The target is a DUF29 family protein from Cyanophyceae: MSWVSILLNYGNTRILLLHLIKQQAENRTTRSWEVSIRNSVREIQRENKRRQAGGYYLAPEELLEILAEAYLNAIDEASLEVEEGRYEAQELEKLVNQEKIINRALTLILPGESS

The starting binder is a nanobody (VHH) of 123 residues: QVQLQESGGGLVQAGGSLRLSCAASERLDDFFVWGWFRQAPGREREFLAQILTDGGTRYYAESVKDRTTISRDNAKNTVYLEMNNLNADDTGIYFCAAFRLSSSGSRKVYKYWGQGTQVTVSS

Predicted starting complex, target first:
Amino acid sequence: MSWVSILLNYGNTRILLLHLIKQQAENRTTRSWEVSIRNSVREIQRENKRRQAGGYYLAPEELLEILAEAYLNAIDEASLEVEEGRYEAQELEKLVNQEKIINRALTLILPGESS
Amino acid sequence: QVQLQESGGGLVQAGGSLRLSCAASERLDDFFVWGWFRQAPGREREFLAQILTDGGTRYYAESVKDRTTISRDNAKNTVYLEMNNLNADDTGIYFCAAFRLSSSGSRKVYKYWGQGTQVTVSS
Repeated sequence: MSWVSILLNYGNTRILLLHLIKQQAENRTTRSWEVSIRNSVREIQRENKRRQAGGYYLAPEELLEILAEAYLNAIDEASLEVEEGRYEAQELEKLVNQEKIINRALTLILPGESS
Repeated sequence: QVQLQESGGGLVQAGGSLRLSCAASERLDDFFVWGWFRQAPGREREFLAQILTDGGTRYYAESVKDRTTISRDNAKNTVYLEMNNLNADDTGIYFCAAFRLSSSGSRKVYKYWGQGTQVTVSS
């Protein structure tokens, strides 16, 4: 088990989710948000890659668990930022789809195969 | 109560194919992700394949990616695993799994496991 890799990715997964929440809640994107997403994804991917053998330290289901945990903090932070704090966290949760956001984050971090 | 039941296991000849089914007691779309895992004697459970219910993106373990397919049939509440060109290293108990996010306000991933089905590859 690679708890060090999991811990190192936690902050970047939170930042990634924050911006994905903002994109969905405001139905728009900015260059600044896109940069934050790319940088967060790059850092998560770098930390998650096995050094010598290739592949990844985290299986997709382990990454889902990390994303779900980080979502708690990301939604709270997003509630302060979306439309300049217009919504409480509970209200923001109703405006966005957690499963879609987490799935989007997963596909950015680990590109899969399309059906 | 979520119930998952695997079928299709048994004895398979080396070089043969495996076709497993996982019947669910609930709709497949009520879950976040569906997956297949296996466990050989004396080893930790190994991820094989995963399919996201939204969008249908599929993931495979690198060791089996070239010979494995995960799929689903929503009308039958069933998820499938196909694996070709089996060898002795494929012997083990194969598990279906479903993952769901907990109720609102929680950030927990609930994991539901089938009972498992034994697959034995004869040489």

The site combines a helical surface, including target residues P60, E61, L64, E65, E99, I102 and N103, with loops, notably the tail from L110 to S115. At the start, the binder's CDR1 and CDR3 lie against the helices, while CDR2 reaches the tail. Numbering is sequential along each chain rather than by an antibody scheme, and swaps are always in the binder. All structures and effects on binding here are computed predictions, not laboratory measurements.

## Design 1: G105L/K111A

In CDR3, G105 has no steady contact with the target, while K111 forms a salt bridge with target E65. The pair is predicted to weaken binding greatly, and the start remains the best design so far. No reliable pose emerges. Losing the charge pair is a plausible cause, but leucine could also restrict a loop that needs glycine's flexibility.

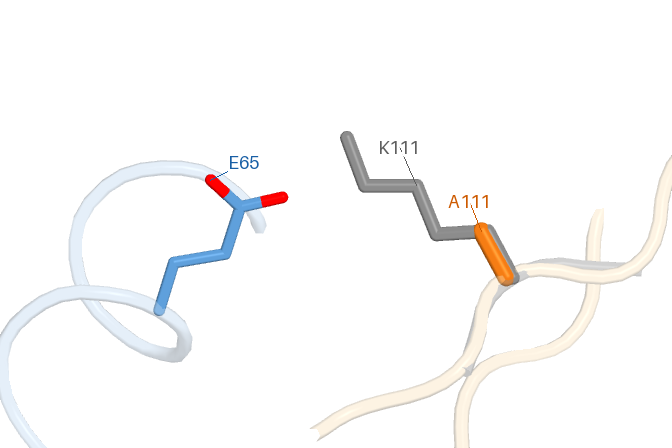
K111A beside target E65, with the old side chain in gray, the new one in orange and target residues in blue. Only one of the repeated predictions is pictured each time, with dashes for its possible hydrogen bonds; the description keeps to bonds found in a majority of the models.

## Design 2: S106H

S106, also in CDR3, makes no lasting contact with the target. Predicted binding is essentially unchanged, and the swap is not kept. Histidine finds no steady partner either, which probably explains why the larger side chain matters so little.

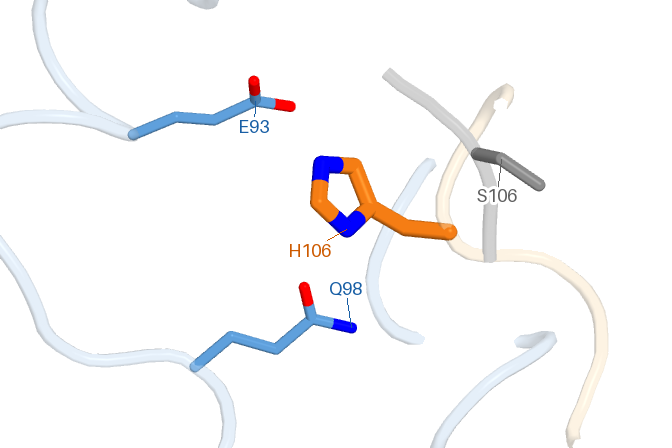
S106H with target E93 and Q98.

## Design 3: Y59H

Y59 in CDR2 packs against target P60, L106, L110 and G112 and hydrogen-bonds to the backbone of L110. The result is a large predicted loss, so the tyrosine stays. The variant cannot be placed with confidence. Histidine is shorter and more polar, and probably cannot both cover this nonpolar patch and reach the backbone.

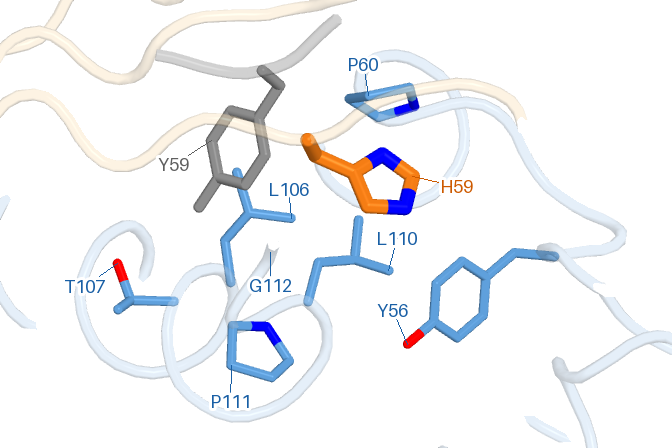
Y59H with target Y56, P60, L106, T107, L110, P111 and G112.

## Design 4: F32Y/F99V

F32 in CDR1 rests against target L64, E99, I102 and N103, and the binder's F99 in CDR3 lies on target E61. Together the swaps are expected to reduce affinity sharply, and both are dropped. Without a dependable pose, it is unclear whether the added hydroxyl at 32 or the missing ring at 99 matters more.

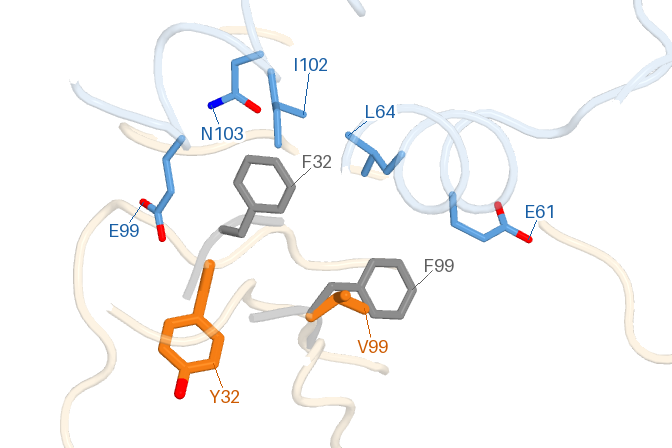
F32Y/F99V laid onto the earlier design's pose, with target E61, L64, E99, I102 and N103.

## Design 5: G55N

G55 in CDR2 only grazes target S115. This swap is predicted to strengthen binding greatly, giving a new best design so far. N55 hydrogen-bonds to the backbone of target L110 and packs against G112, so its amide likely helps secure the tail.

Nearby contacts also shift. The binder's V33 and L52 now meet target P60, while R58 loses its backbone hydrogen bond with target E113. The designs that follow build on this arrangement.

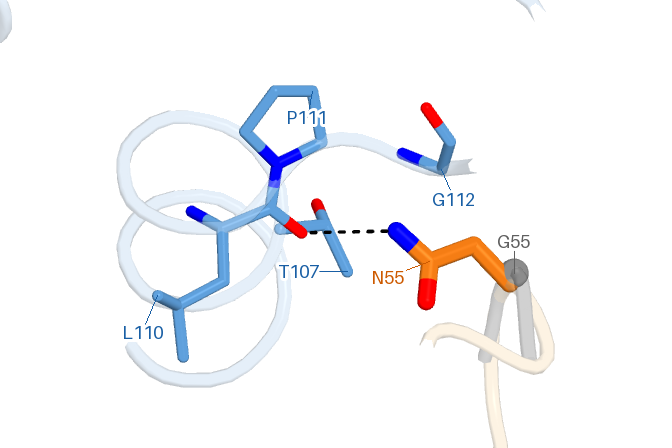
G55N, with the old binder laid onto the new pose, beside target T107, L110, P111 and G112.

## Design 6: K111H

K111 still makes its salt bridge with target E65. Histidine here brings a large predicted loss and is discarded. H111 hydrogen-bonds to E65, but being mostly uncharged, it is probably a poor substitute for lysine's positive charge. Some CDR2 contacts disappear too, including the hydrogen bond from T57 to the backbone of target G112.

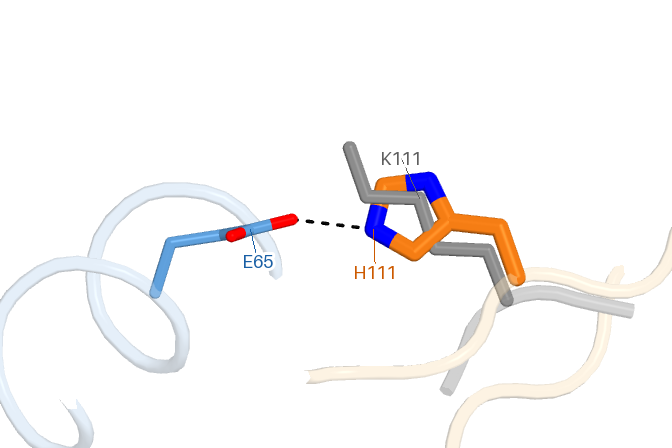
K111H with target E65.

## Design 7: F32G/Y59E

F32 covers target L64, E99, I102 and N103, and Y59 now packs against target Y56, P60 and L110. Replacing both rings is predicted to weaken binding severely, and neither swap is kept. G32 only brushes target N103. E59 keeps the tyrosine's neighbors, but a carboxylate is likely ill-suited to such nonpolar company. Either change could contribute.

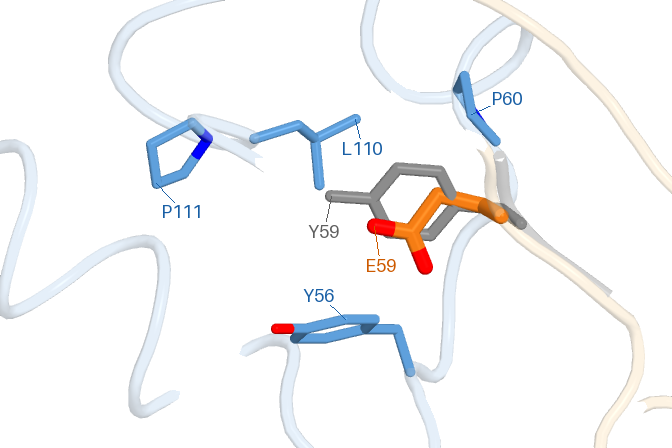
Y59E with target Y56, P60, L110 and P111.

## Design 8: F32W/Y59P

The same rings change again, F32 on the target's helices and Y59 against target Y56, P60 and L110. Affinity is expected to fall steeply, so the G55N design stands. W32 holds no steady contact, P59 scarcely reaches target L110, and the binder's Q50 loses its contacts with target E61. Tryptophan may be too bulky for its spot, while proline offers little reach and may distort the strand.

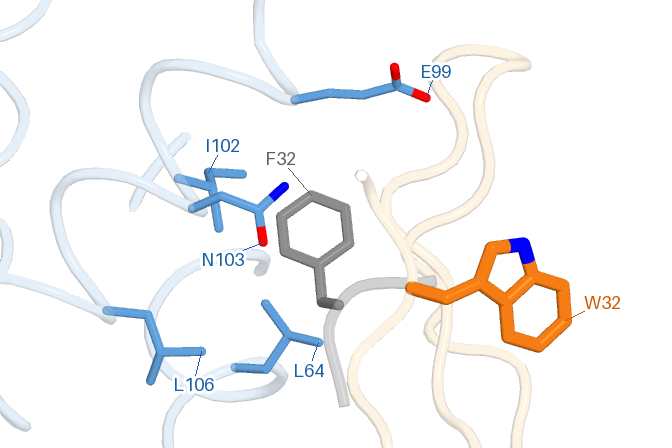
F32W with target L64, E99, I102, N103 and L106.

## Design 9: F32Y

Here the only change is a hydroxyl on F32, the ring against target L64, E99, I102 and N103. It gives a predicted loss and is not carried forward. Y32 no longer packs on target I102, and the binder's D54 loses its hydrogen bond to target N103. The hydroxyl seems to fit poorly, perhaps because it lengthens an already large side chain.

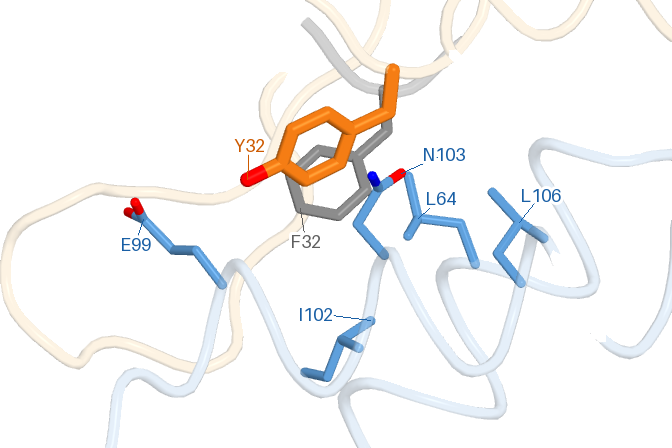
F32Y with target L64, E99, I102, N103 and L106.

## Design 10: F32G/R107T

F32 sits in its patch around target L64 and I102. R107 in CDR3 packs against target L72 and Q98, hydrogen-bonds to Q98 and forms a salt bridge with E93. The combination is expected to reduce affinity and is set aside.

T107 packs against target A68, Y71 and L72 and hydrogen-bonds to the backbone of A68. G32 hardly touches the target, and the binder's D54 separates from target N103 and T107. The new contacts apparently do not make up for those lost, though neither swap is isolated.

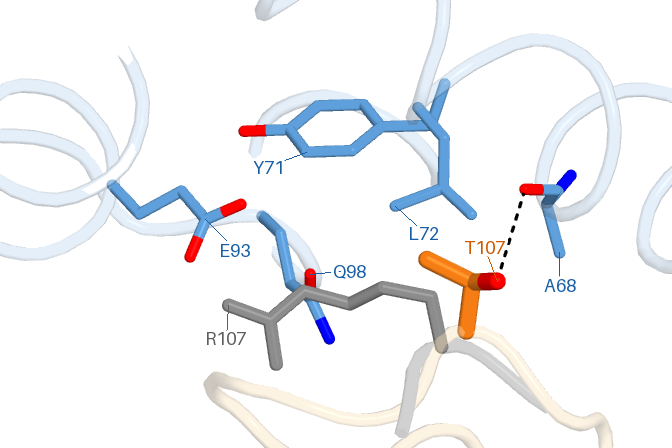
R107T with target A68, Y71, L72, E93 and Q98.

## Design 11: F32Y/N55R

F32 contacts the target's helices, while N55 holds the backbone of target L110 and packs on G112. These swaps are predicted to weaken binding, so both are dropped. Y32 keeps the phenylalanine's partners this time, but R55 finds no steady contact. Arginine may be too long to replace the amide, although F32Y alone already gives a predicted loss, leaving the cost of N55R uncertain.

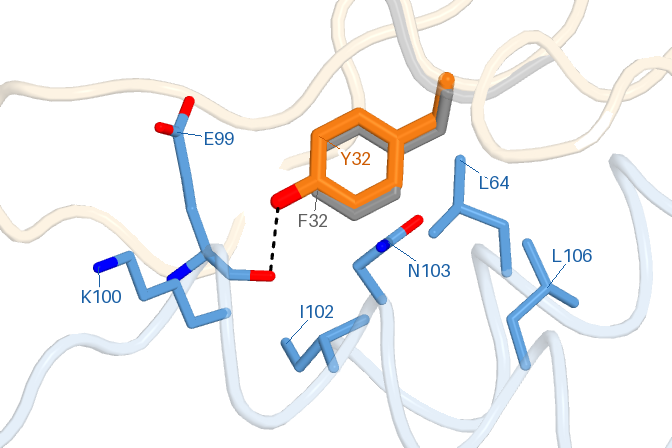
F32Y with target L64, E99, K100, I102, N103 and L106.

## Design 12: Y59I/V109L

Y59 lies against target Y56, P60 and L110, and V109 in CDR3 against target L64 and E65. A large predicted loss follows, and the best design so far is unchanged. The variant has no trustworthy pose. Taken with the other swaps at 59, this suggests that hydrophobicity alone cannot replace tyrosine, though leucine at 109 might also crowd the helix.

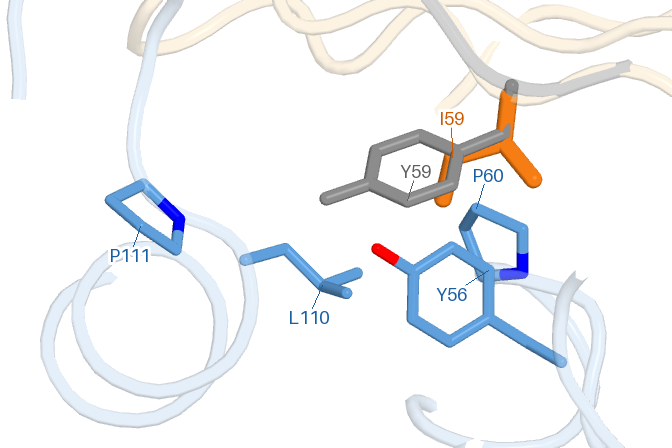
Y59I laid onto the earlier design's pose, with target Y56, P60, L110 and P111.

## Design 13: T57R/F99L

T57 in CDR2 hydrogen-bonds to the backbone of target P111 and G112, and the binder's F99 packs on target E61. The pair is expected to reduce affinity greatly and is not kept. Again no pose is reliable. As in design 4, the ring at 99 is gone, which hints that it matters, but both designs carry a second swap.

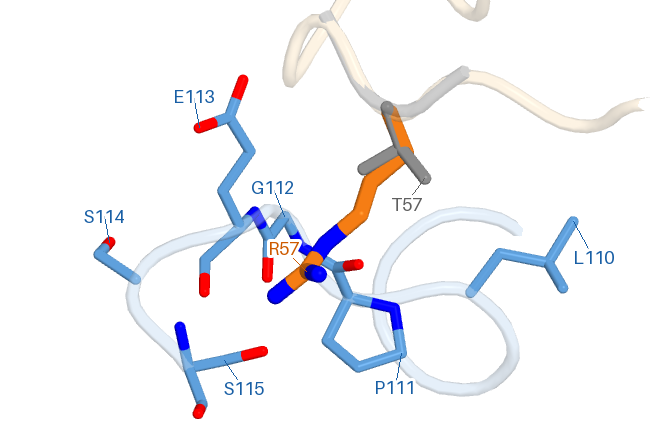
T57R laid onto the earlier design's pose, with target L110, P111, G112, E113, S114 and S115.

## Design 14: F32T/R107G

F32 packs on target L64, E99, I102 and N103, while R107 engages target L72, E93 and Q98. The outcome is a large predicted gain, and both swaps join G55N in the best design so far.

T32 keeps the contact with target L64 and adds a hydrogen bond to E99. G107 only skims target A68, E69 and L72. Elsewhere, the binder's F37 and F47 meet target E61 and P60, and N55 hydrogen-bonds to target T107. Shedding bulk may let the binder settle differently, with threonine keeping a foothold that glycine lacks at 32. Neither swap can be credited alone.

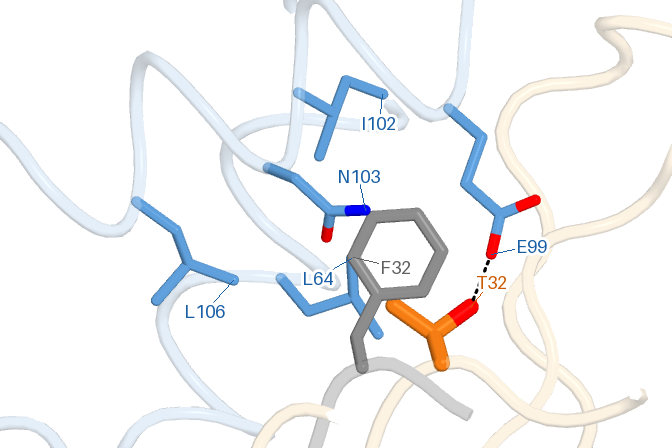
F32T with target L64, E99, I102, N103 and L106.

## Design 15: T32K/S102H

T32 touches target L64 and hydrogen-bonds to E99, while S102 in CDR3 just brushes target Q98. Binding is predicted to weaken, and the previous design stays. K32 forms a salt bridge with target E99 but leaves L64, and H102 has no steady partner. The binder's F37 and F47 also lose their contacts with target E61 and P60. A long side chain at 32 may disturb the fit more than its charge helps, though H102 could share responsibility.

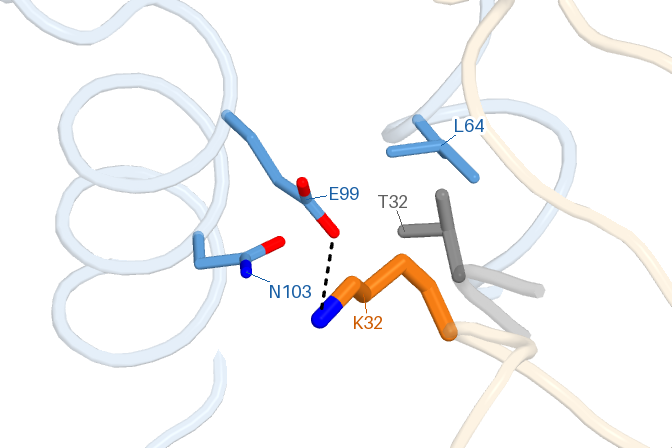
T32K with target L64, E99 and N103.

## Design 16: T53W/R58T

In CDR2, T53 makes no steady contact, and R58 pairs backbone to backbone with target E113. These swaps bring a predicted loss and are discarded. W53 stays clear of the target, while T58 keeps the backbone pairing and adds a hydrogen bond to the backbone of target E113. The contacts do not explain this result.

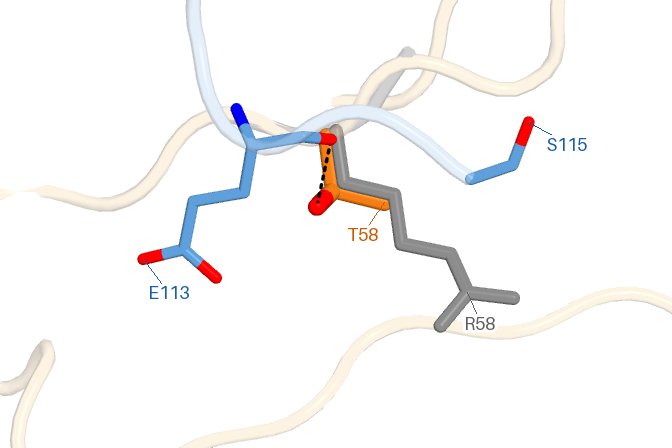
R58T with target E113 and S115.

## Design 17: V33L/T57R

V33 in CDR1 now scarcely reaches target L64, and T57 packs against target G112. The pair is expected to enhance affinity and becomes the best design so far. L33 packs against target P60, E61 and L64, plausibly filling space that valine leaves open. R57 hydrogen-bonds to the backbone of target P111 and lies along S114.

Either swap may supply the benefit. Since T57R also appears in design 13, the predicted loss there likely reflects F99L or the different background.

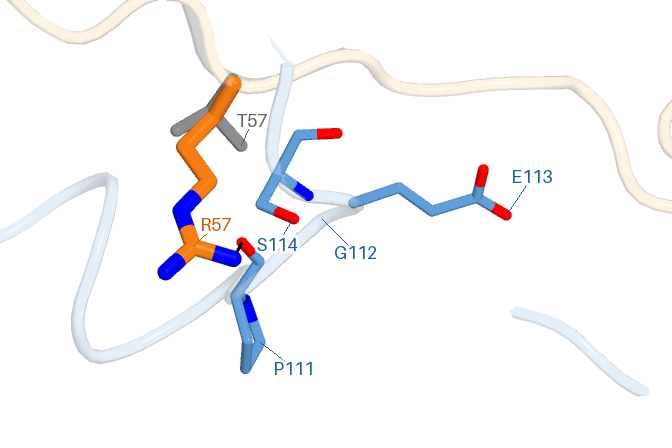
T57R with target P111, G112, E113 and S114.

## Design 18: Q50Y/G56T

In CDR2, Q50 packs on target P60 and hydrogen-bonds to E61, while G56 lightly touches target E113 and S115. Together the swaps are predicted to weaken binding greatly, and neither is kept. Y50 retains both partners, and T56 hydrogen-bonds to target S115. However, the binder's L33 loses target L64, and F47 loses target A59 and P60. The ring may push its neighbors away, or threonine may strain the loop.

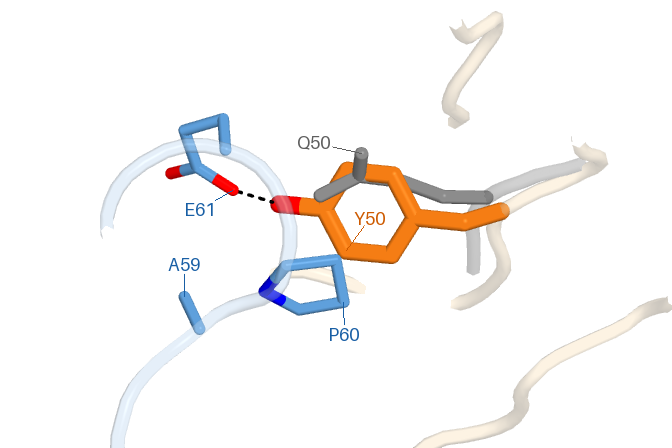
Q50Y with target A59, P60 and E61.

## What this target wants

The best design overall is design 17, which carries F32T/V33L/G55N/T57R/R107G and shows a large predicted gain over the start: QVQLQESGGGLVQAGGSLRLSCAASERLDDFTLWGWFRQAPGREREFLAQILTDNGRRYYAESVKDRTTISRDNAKNTVYLEMNNLNADDTGIYFCAAFRLSSSGSGKVYKYWGQGTQVTVSS

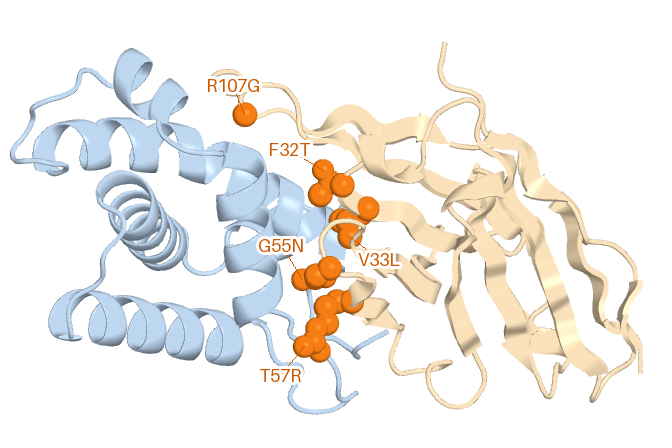
The final complex, with the target in pale blue, the binder in pale orange and side chains that differ from the start as orange spheres.

The predictions favor tyrosine at binder position 59, packing on target P60 and L110, and lysine at 111, paired with target E65. They also favor a short amide at 55 that can hydrogen-bond near the start of the target's tail. Each preference is supported by a single swap. Arginines at 57 and 58 follow the tail and bond to its backbone.

On the helices, the favored arrangement has a small polar threonine at binder position 32 between target L64 and E99, together with glycine at 107, and leucine at 33 against target P60, E61 and L64. The binder's Q50 and F99 appear worth keeping beside target E61. All these choices rest on paired swaps and are less certain. The binder's F37, F47, L101 and V109 add further packing.

The predictions argue against replacing Y59, removing the charge at 111 or putting larger rings at 32, and more tentatively against shrinking F99 or adding bulk at 50 and 56. A new hydrogen bond or salt bridge does not guarantee a predicted gain, especially when the surrounding packing is lost.